Q: What is the target, and where does the binder sit?

A: It is a DUF1488 domain-containing protein from Shewanella. The binder, a nanobody, covers a largely helical surface where leucines lie among charged side chains. Every structure and binding effect described here is computed, not measured.

Q: The target sequence is: MNQNLIFGDDVTALESAVRFSAQQQGQVIQCLISFSSLTKLSSLLVTVNNAVTVFEQIRFDIEELAEKAIKDELFEDDGSILL

The starting nanobody is: QVQLVESGGGLVQAGGSLRLSCAVSGRFFSLYDSGWFRQAPGKEREFVATIRAIDDSTLYADSVKGRFTISRDTAKNMVFLQMNSLKIEDTALYYCAVGFHFVKAPLYSEERYEYWGQGTQVTVSS

Co-folded model of the target and the binder:
Amino acid sequence: MNQNLIFGDDVTALESAVRFSAQQQGQVIQCLISFSSLTKLSSLLVTVNNAVTVFEQIRFDIEELAEKAIKDELFEDDGSILL
Amino acid sequence: QVQLVESGGGLVQAGGSLRLSCAVSGRFFSLYDSGWFRQAPGKEREFVATIRAIDDSTLYADSVKGRFTISRDTAKNMVFLQMNSLKIEDTALYYCAVGFHFVKAPLYSEERYEYWGQGTQVTVSS
């Protein structure tokens, strides 16, 4: 029930979001954070060219948000988390 | 833990103006939709205004359109409600509320907003 999340190293820039993954009790949860959210958190204009770099600079905050969204059960229809 | 503290309430004559402020704690304020709700004695709490995190677009209850303006200062973690042309019917306890933009509920719905202040009283006299 209250299992810790494990975040993977598979960080990928897509067209308008960064994709990463979490794992809970063996179940993989696909997570996305939009470039808009990254821009607001970092105060840097995020594009595909710098998105992974910006993600890594603030990874701890993003993982905290993903953990909260998962805990609050804020899944998209396909089971993913969109931040 | 997110704390919200409203201020700026008080007694004002009808036709007057008042500005409410809400200080929001925490490092994720830039991702919150922010709103104001109000509750008059013996009535259900009702939506007043919201401002979206993603684009600063706003939504107002019909009863306050043209008289109230919501705004925010993301750098200072502040939400504001400028209230002009106040009416006796505006008398209520006013609540600030915030919730993440990725929550799936209508902007006017209380379910959109996870974190709430204690409220500040606005009393409009004739």

How are variants compared?

A: Each is made from, and judged against, the best design so far, called the reference. Mutations are always in the nanobody, and numbering is sequential along each chain, with no antibody scheme.

Q: In CDR3, Val103 only grazes target Leu74. What does p.Val103Arg do?

A: The prediction is essentially unchanged, so the start remains the reference. Arg103 forms a salt bridge with target Asp72, and binder Phe102 reaches target Ala69, without evident benefit.

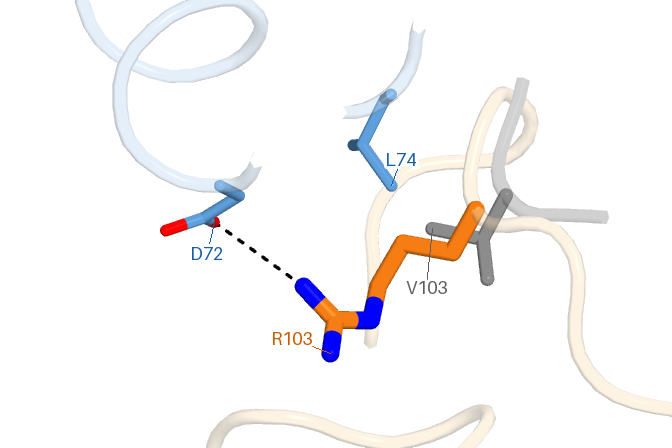
The mutation p.Val103Arg near target Asp72 and Leu74, with the old side chain gray, the new one orange and target residues blue. Only one of the repeated predictions is pictured each time, with dashes for its possible hydrogen bonds; the text goes by what most predictions agree on, which may be fewer bonds.

Q: Suppose p.Val103Arg comes with p.Arg27Lys and p.Ser30Ala in CDR1. Arg27 pairs with target Asp61 and Glu64, and Ser30 hydrogen-bonds to the backbone of target Lys40.

A: That is a predicted gain, and all three enter the reference. Lys27 keeps both salt bridges, Ala30 rests on Lys40 without the hydrogen bond, and Arg103 pairs with Asp72. Since Arg103 alone is neutral, the CDR1 changes probably matter, though the contacts don't show how.

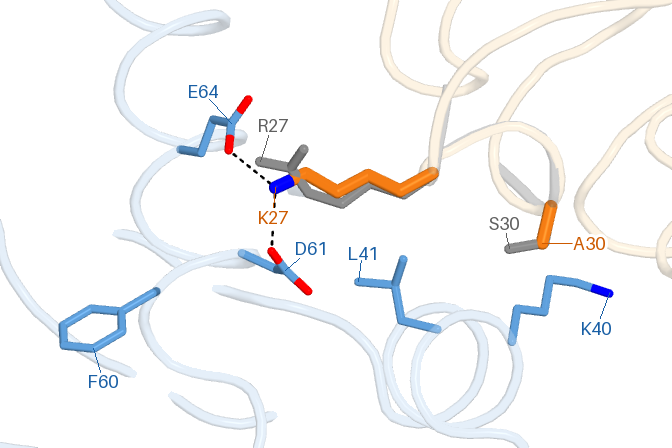
The mutations p.Arg27Lys and p.Ser30Ala, with target Lys40, Asp61 and Glu64.

Q: Phe28 lies against target Leu41, Asp61, Glu64 and Leu65, Leu31 against target Ser37, Lys40 and Leu41, and Glu114 pairs with target Lys68. What about p.Phe28Leu, p.Leu31Phe and p.Glu114Pro?

A: The calculation strongly disfavors them and yields no reliable placement of the nanobody. Reshaped CDR1 packing or a proline constraining CDR3 could be responsible, but the effects can't be separated.

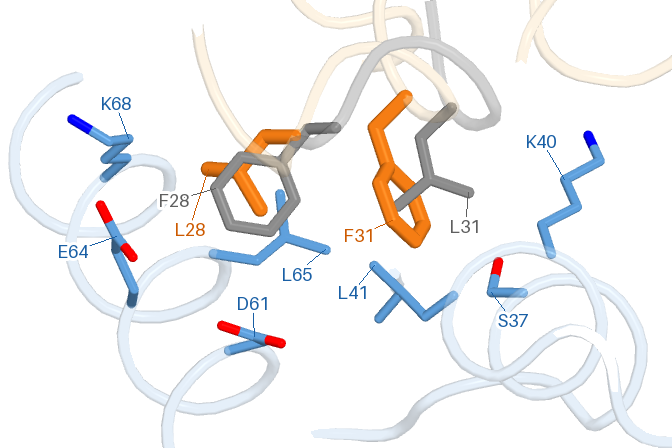
The mutations p.Phe28Leu and p.Leu31Phe, with target Ser37, Lys40, Leu41, Asp61, Glu64 and Leu65.

Q: Ile54, in CDR2, brushes target Ser36 and Lys40. How does p.Ile54Asp fare?

A: It is neutral in the calculation and isn't kept. Asp54 only skims Lys40, and binder Ala53 loses its backbone hydrogen bond to that lysine. The opposite charges form no salt bridge.

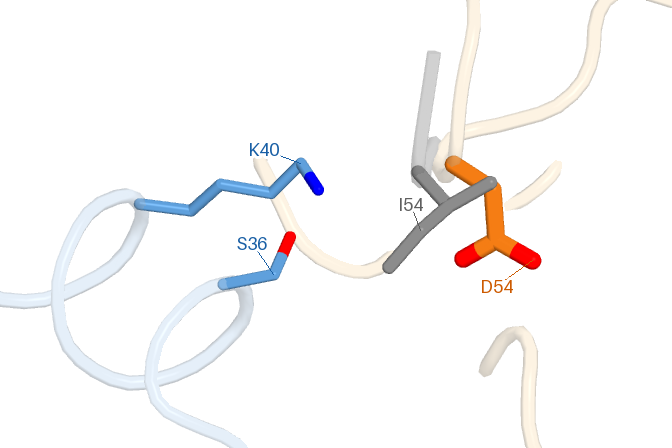
The mutation p.Ile54Asp beside target Ser36 and Lys40.

Q: And p.Ile54Asp with p.Lys27Arg and p.Arg103Ile? Lys27 bridges to target Asp61 and Glu64, and Arg103 to target Asp72.

A: A predicted loss results. Arg27 retains both bridges, while Ile103 trades its own for a faint contact with target Leu74. Asp54 alone is neutral, so suspicion falls on the other two or on the combination.

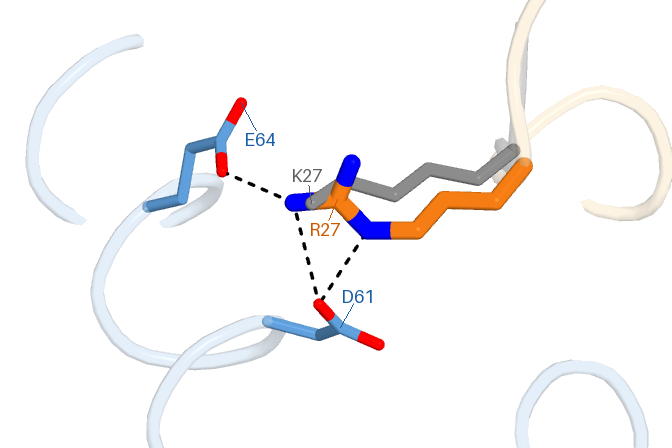
The mutation p.Lys27Arg beside target Asp61 and Glu64.

Q: What if p.Ile54Asp is paired with p.Arg112Gln? Arg112, in CDR3, has no lasting contact with the target.

A: The pair is favored by the calculation and joins the reference. Asp54 still just skims target Lys40, and Gln112 stays off the interface. Comparison with Asp54 alone points to Gln112, by itself or in combination, but the contacts offer no explanation.

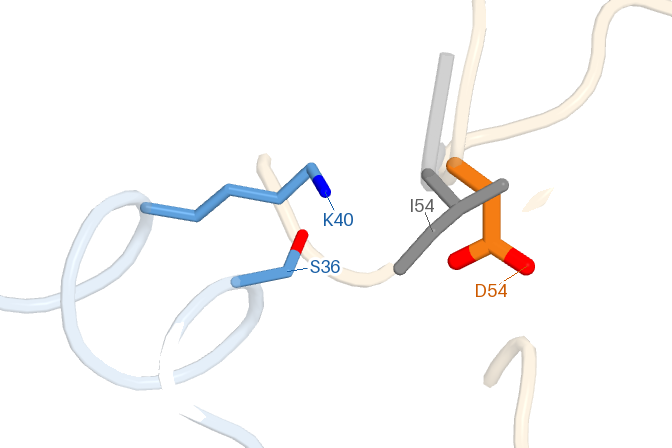
The mutation p.Ile54Asp, with target Ser36 and Lys40.

Q: Arg103 still pairs with target Asp72. What does p.Arg103Ile do alone?

A: There is no clear predicted change, and arginine stays. Ile103 merely brushes target Leu74, so the salt bridge seems dispensable, perhaps because water competes well for those charges.

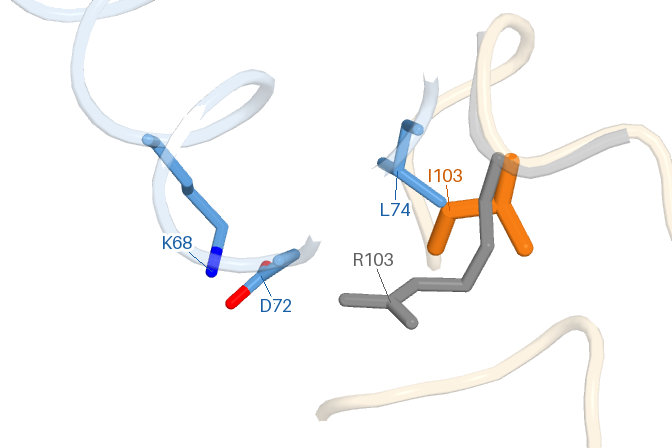
The mutation p.Arg103Ile among target Lys68, Asp72 and Leu74.

Q: Take p.Lys27Arg, p.Phe100Tyr and p.Glu114Ser. Lys27 holds its two acidic partners, Phe100 in CDR3 lies on target Leu65 and Lys68, and Glu114 bridges to that lysine.

A: This variant is disfavored by the calculation. Arg27 and Tyr100 keep the same partners, but Ser114 has no stable contact. The missing salt bridge is a plausible cost, as is arginine at 27.

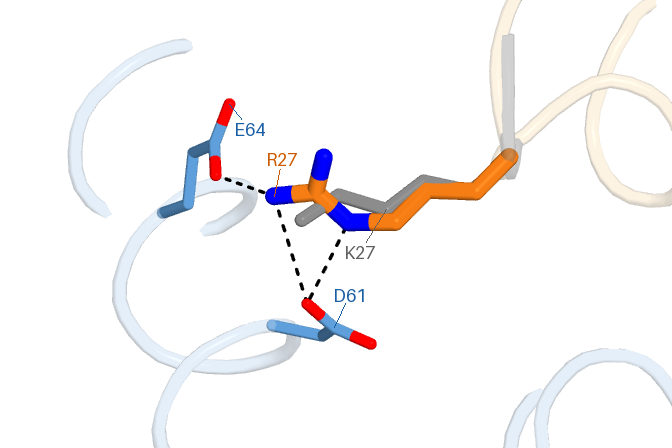
The mutation p.Lys27Arg, with target Asp61 and Glu64.

Q: Phe102, in CDR3, nestles among target Leu65, Ala69, Leu74 and Leu83. What happens with p.Phe102Leu?

A: The predicted loss is large. Leu102 reaches only Leu83. Binder Phe100 shifts from target Lys68 to Leu74, and binder His101 loses its hydrogen bond to target Ser37, although binder Tyr115 gains one to Lys68. The ring probably fills a hydrophobic patch that leucine cannot span.

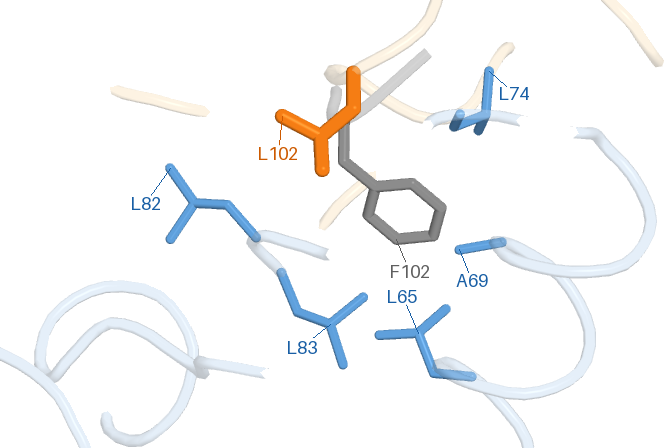
The mutation p.Phe102Leu among target Leu65, Ala69, Leu74, Leu82 and Leu83.

Q: How about p.Phe28Leu with p.Asp54Asn? Phe28 covers target Leu41, Asp61, Glu64 and Leu65, while Asp54 grazes target Lys40.

A: They are heavily disfavored by the calculation. Asn54 makes a backbone hydrogen bond to Lys40, but Leu28 retains only Leu65, and binder Lys27 loses its bridge to Glu64. Removing the ring is the likelier cause, though it isn't isolated.

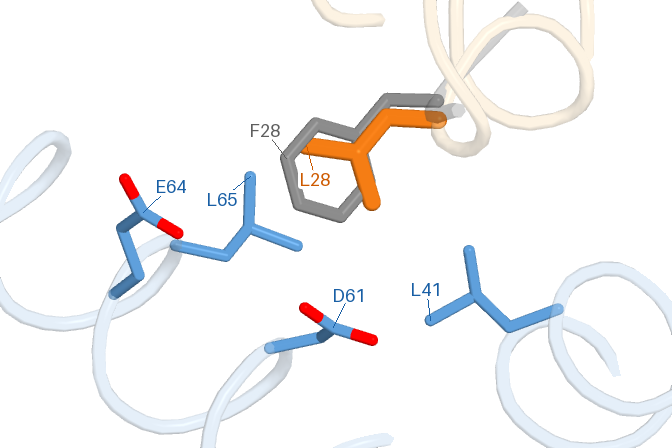
The mutation p.Phe28Leu among target Leu41, Asp61, Glu64 and Leu65.

Q: Consider p.Lys27Arg, p.Ser34Asn and p.Phe100Leu. Lys27 has its salt bridges, Ser34 in CDR1 has no regular target partner, and Phe100 rests on target Leu65 and Lys68.

A: Together they give a predicted loss. Arg27 and Leu100 keep those partners and Asn34 gains none, so the contacts leave it unexplained. Every variant restoring Arg27 is disfavored, which is suggestive, but each carries other mutations.

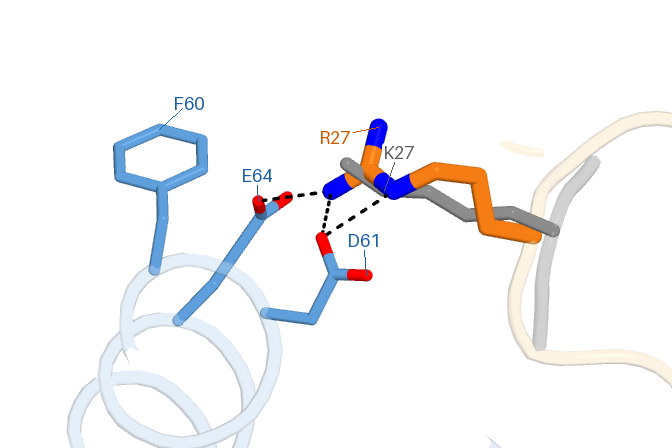
The mutation p.Lys27Arg near target Phe60, Asp61 and Glu64.

Q: With Phe100 on that same patch and Arg103 paired with target Asp72, what do p.Phe100Tyr and p.Arg103Ile do?

A: The calculation puts them level with the reference, which stands. Tyr100 packs as phenylalanine does, and Ile103 lightly touches target Leu74. The added hydroxyl appears tolerated, so the earlier loss involving Tyr100 more likely reflects Arg27 or Ser114.

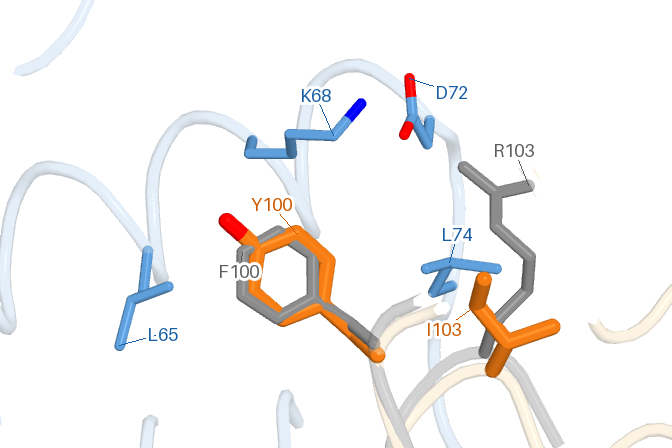
The mutations p.Phe100Tyr and p.Arg103Ile, with target Leu65, Lys68, Asp72 and Leu74.

Q: Leu31 sits against target Ser37, Lys40 and Leu41. What about p.Leu31Ser?

A: It is disfavored by the calculation. Ser31 makes only glancing contact with target Leu41 and Leu65, and binder His101 loses its hydrogen bond to Ser37. A small polar side chain probably leaves this spot underfilled.

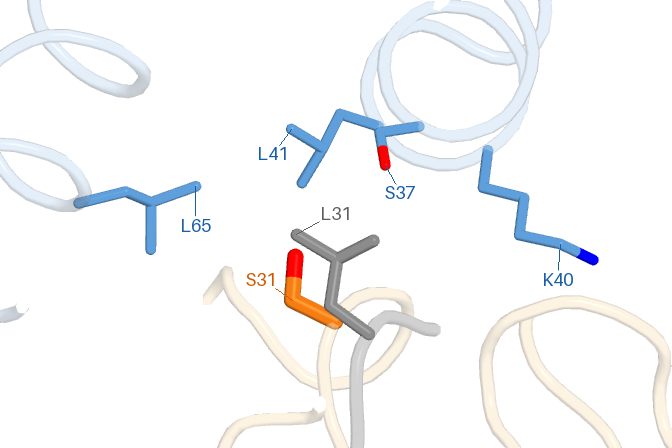
The mutation p.Leu31Ser among target Ser37, Lys40, Leu41 and Leu65.

Q: Ala53, in CDR2, scarcely reaches target Lys40. How does p.Ala53Trp fare?

A: It brings a predicted gain and becomes the reference. Trp53 spreads over target Ser36, Ser37 and Lys40, while binder Leu31 gives up its contact with that lysine. The broad indole ring likely buries surface that alanine leaves open.

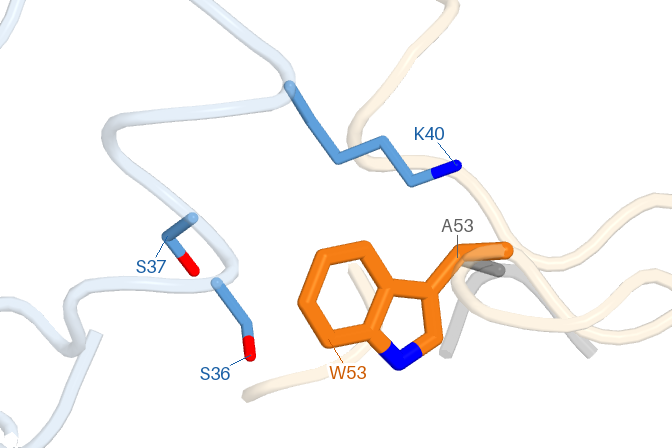
The mutation p.Ala53Trp beside target Ser36, Ser37 and Lys40.

Q: Lys104, in CDR3, pairs with target Glu76 and hydrogen-bonds to the backbone of target Leu82. What does p.Lys104Ile do?

A: The calculation disfavors it. Ile104 only grazes Glu76, and both polar interactions disappear. This spot seems to need the lysine's charged tip, which a hydrocarbon cannot replace.

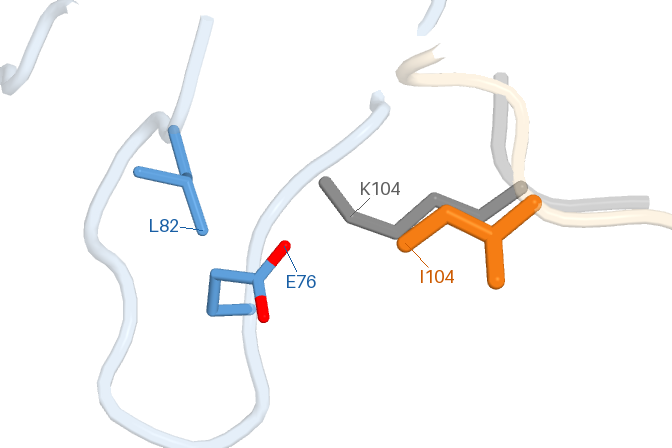
The mutation p.Lys104Ile near target Glu76 and Leu82.

Q: Arg103 now bridges to target Asp72 while lying near the like charge of target Lys68. And p.Arg103Lys?

A: Neither gain nor loss is predicted, so arginine remains. Lys103 leans on target Leu74 and forms no bridge, again suggesting a permissive position.

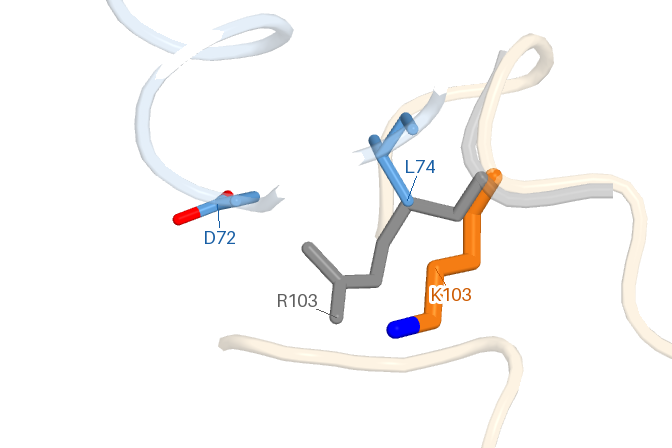
The mutation p.Arg103Lys beside target Asp72 and Leu74.

Q: Glu114 pairs with target Lys68 and sits close to the negative target Asp72. What about p.Glu114Asp?

A: The prediction holds steady, and the reference keeps glutamate. Asp114 has the same attraction and repulsion, while binder Arg103 picks up contact with target Leu74. Either length of acid apparently serves.

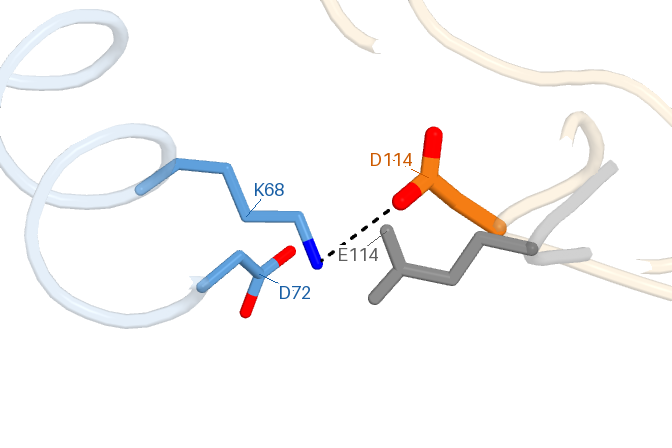
The mutation p.Glu114Asp beside target Lys68 and Asp72.

Q: Phe28 still covers target Leu41, Asp61, Glu64 and Leu65, and Tyr115 in CDR3 brushes target Lys68. What follows from p.Phe28Val with p.Tyr115Asp?

A: A large predicted loss follows. Val28 keeps only the leucines, binder Lys27 loses both salt bridges, and Asp115 has no persistent contact, though binder Glu114 gains packing against Lys68. Asp115 may contribute, but as with Leu28, the pattern suggests the ring both packs and helps position Lys27.

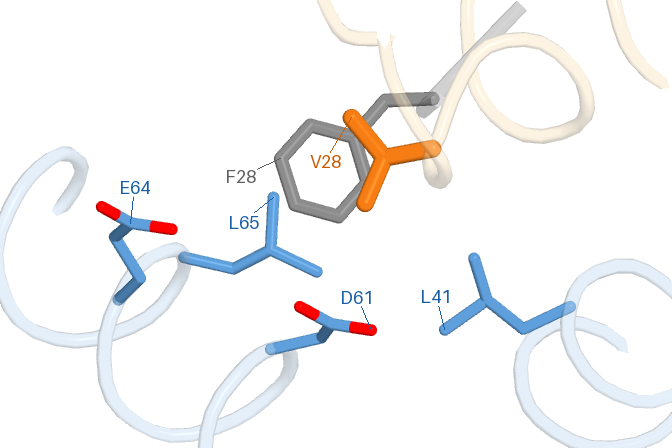
The mutation p.Phe28Val among target Leu41, Asp61, Glu64 and Leu65.

Q: In this reference, Leu31 rests on target Ser37. What does p.Leu31Asp do?

A: It is strongly disfavored by the calculation. Asp31 lies against target Leu41, binder Phe102 loses target Leu65, and binder Arg103 is no longer close to target Lys68. Placing a charge against a leucine probably costs hydration with little in return.

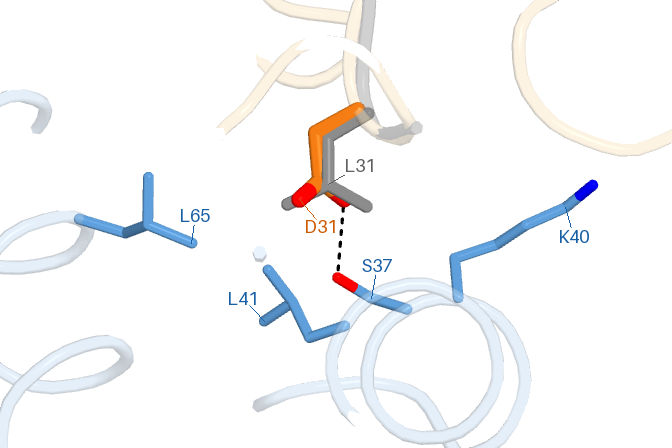
The mutation p.Leu31Asp among target Ser37, Lys40, Leu41 and Leu65.

Q: Which design comes out best overall?

A: The one carrying p.Arg27Lys, p.Ser30Ala, p.Ala53Trp, p.Ile54Asp, p.Val103Arg and p.Arg112Gln. It shows a large predicted gain over the start, with a confidently modelled interface.

Its sequence is: QVQLVESGGGLVQAGGSLRLSCAVSGKFFALYDSGWFRQAPGKEREFVATIRWDDDSTLYADSVKGRFTISRDTAKNMVFLQMNSLKIEDTALYYCAVGFHFRKAPLYSEEQYEYWGQGTQVTVSS

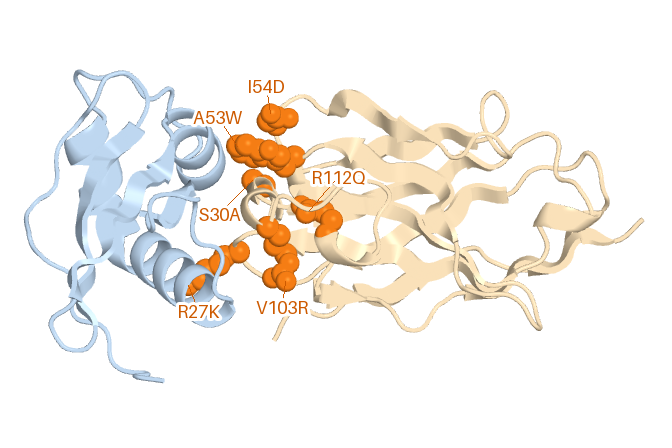
The final complex, with the target pale blue, the binder pale orange and side chains that differ from the start as orange spheres.

Q: So what does this target want from a binder?

A: The predictions favor aromatic packing: Phe28 over target Leu41 and Leu65, Phe102 in the patch around target Leu74 and Leu83, and Trp53 across target Ser36, Ser37 and Lys40. They also favor nonpolar leucine at binder position 31 and lysine at 104, facing target Glu76. Lys27, facing target Asp61 and Glu64, may be preferable to arginine, though that is never isolated.

Other binder positions allow more freedom: phenylalanine or tyrosine at 100, either acid at 114, and basic or aliphatic side chains at 103. The predictions argue against shrinking Phe102 and probably Phe28, putting a small polar or acidic residue at 31, or making 104 hydrophobic. An added salt bridge alone does not ensure a predicted gain.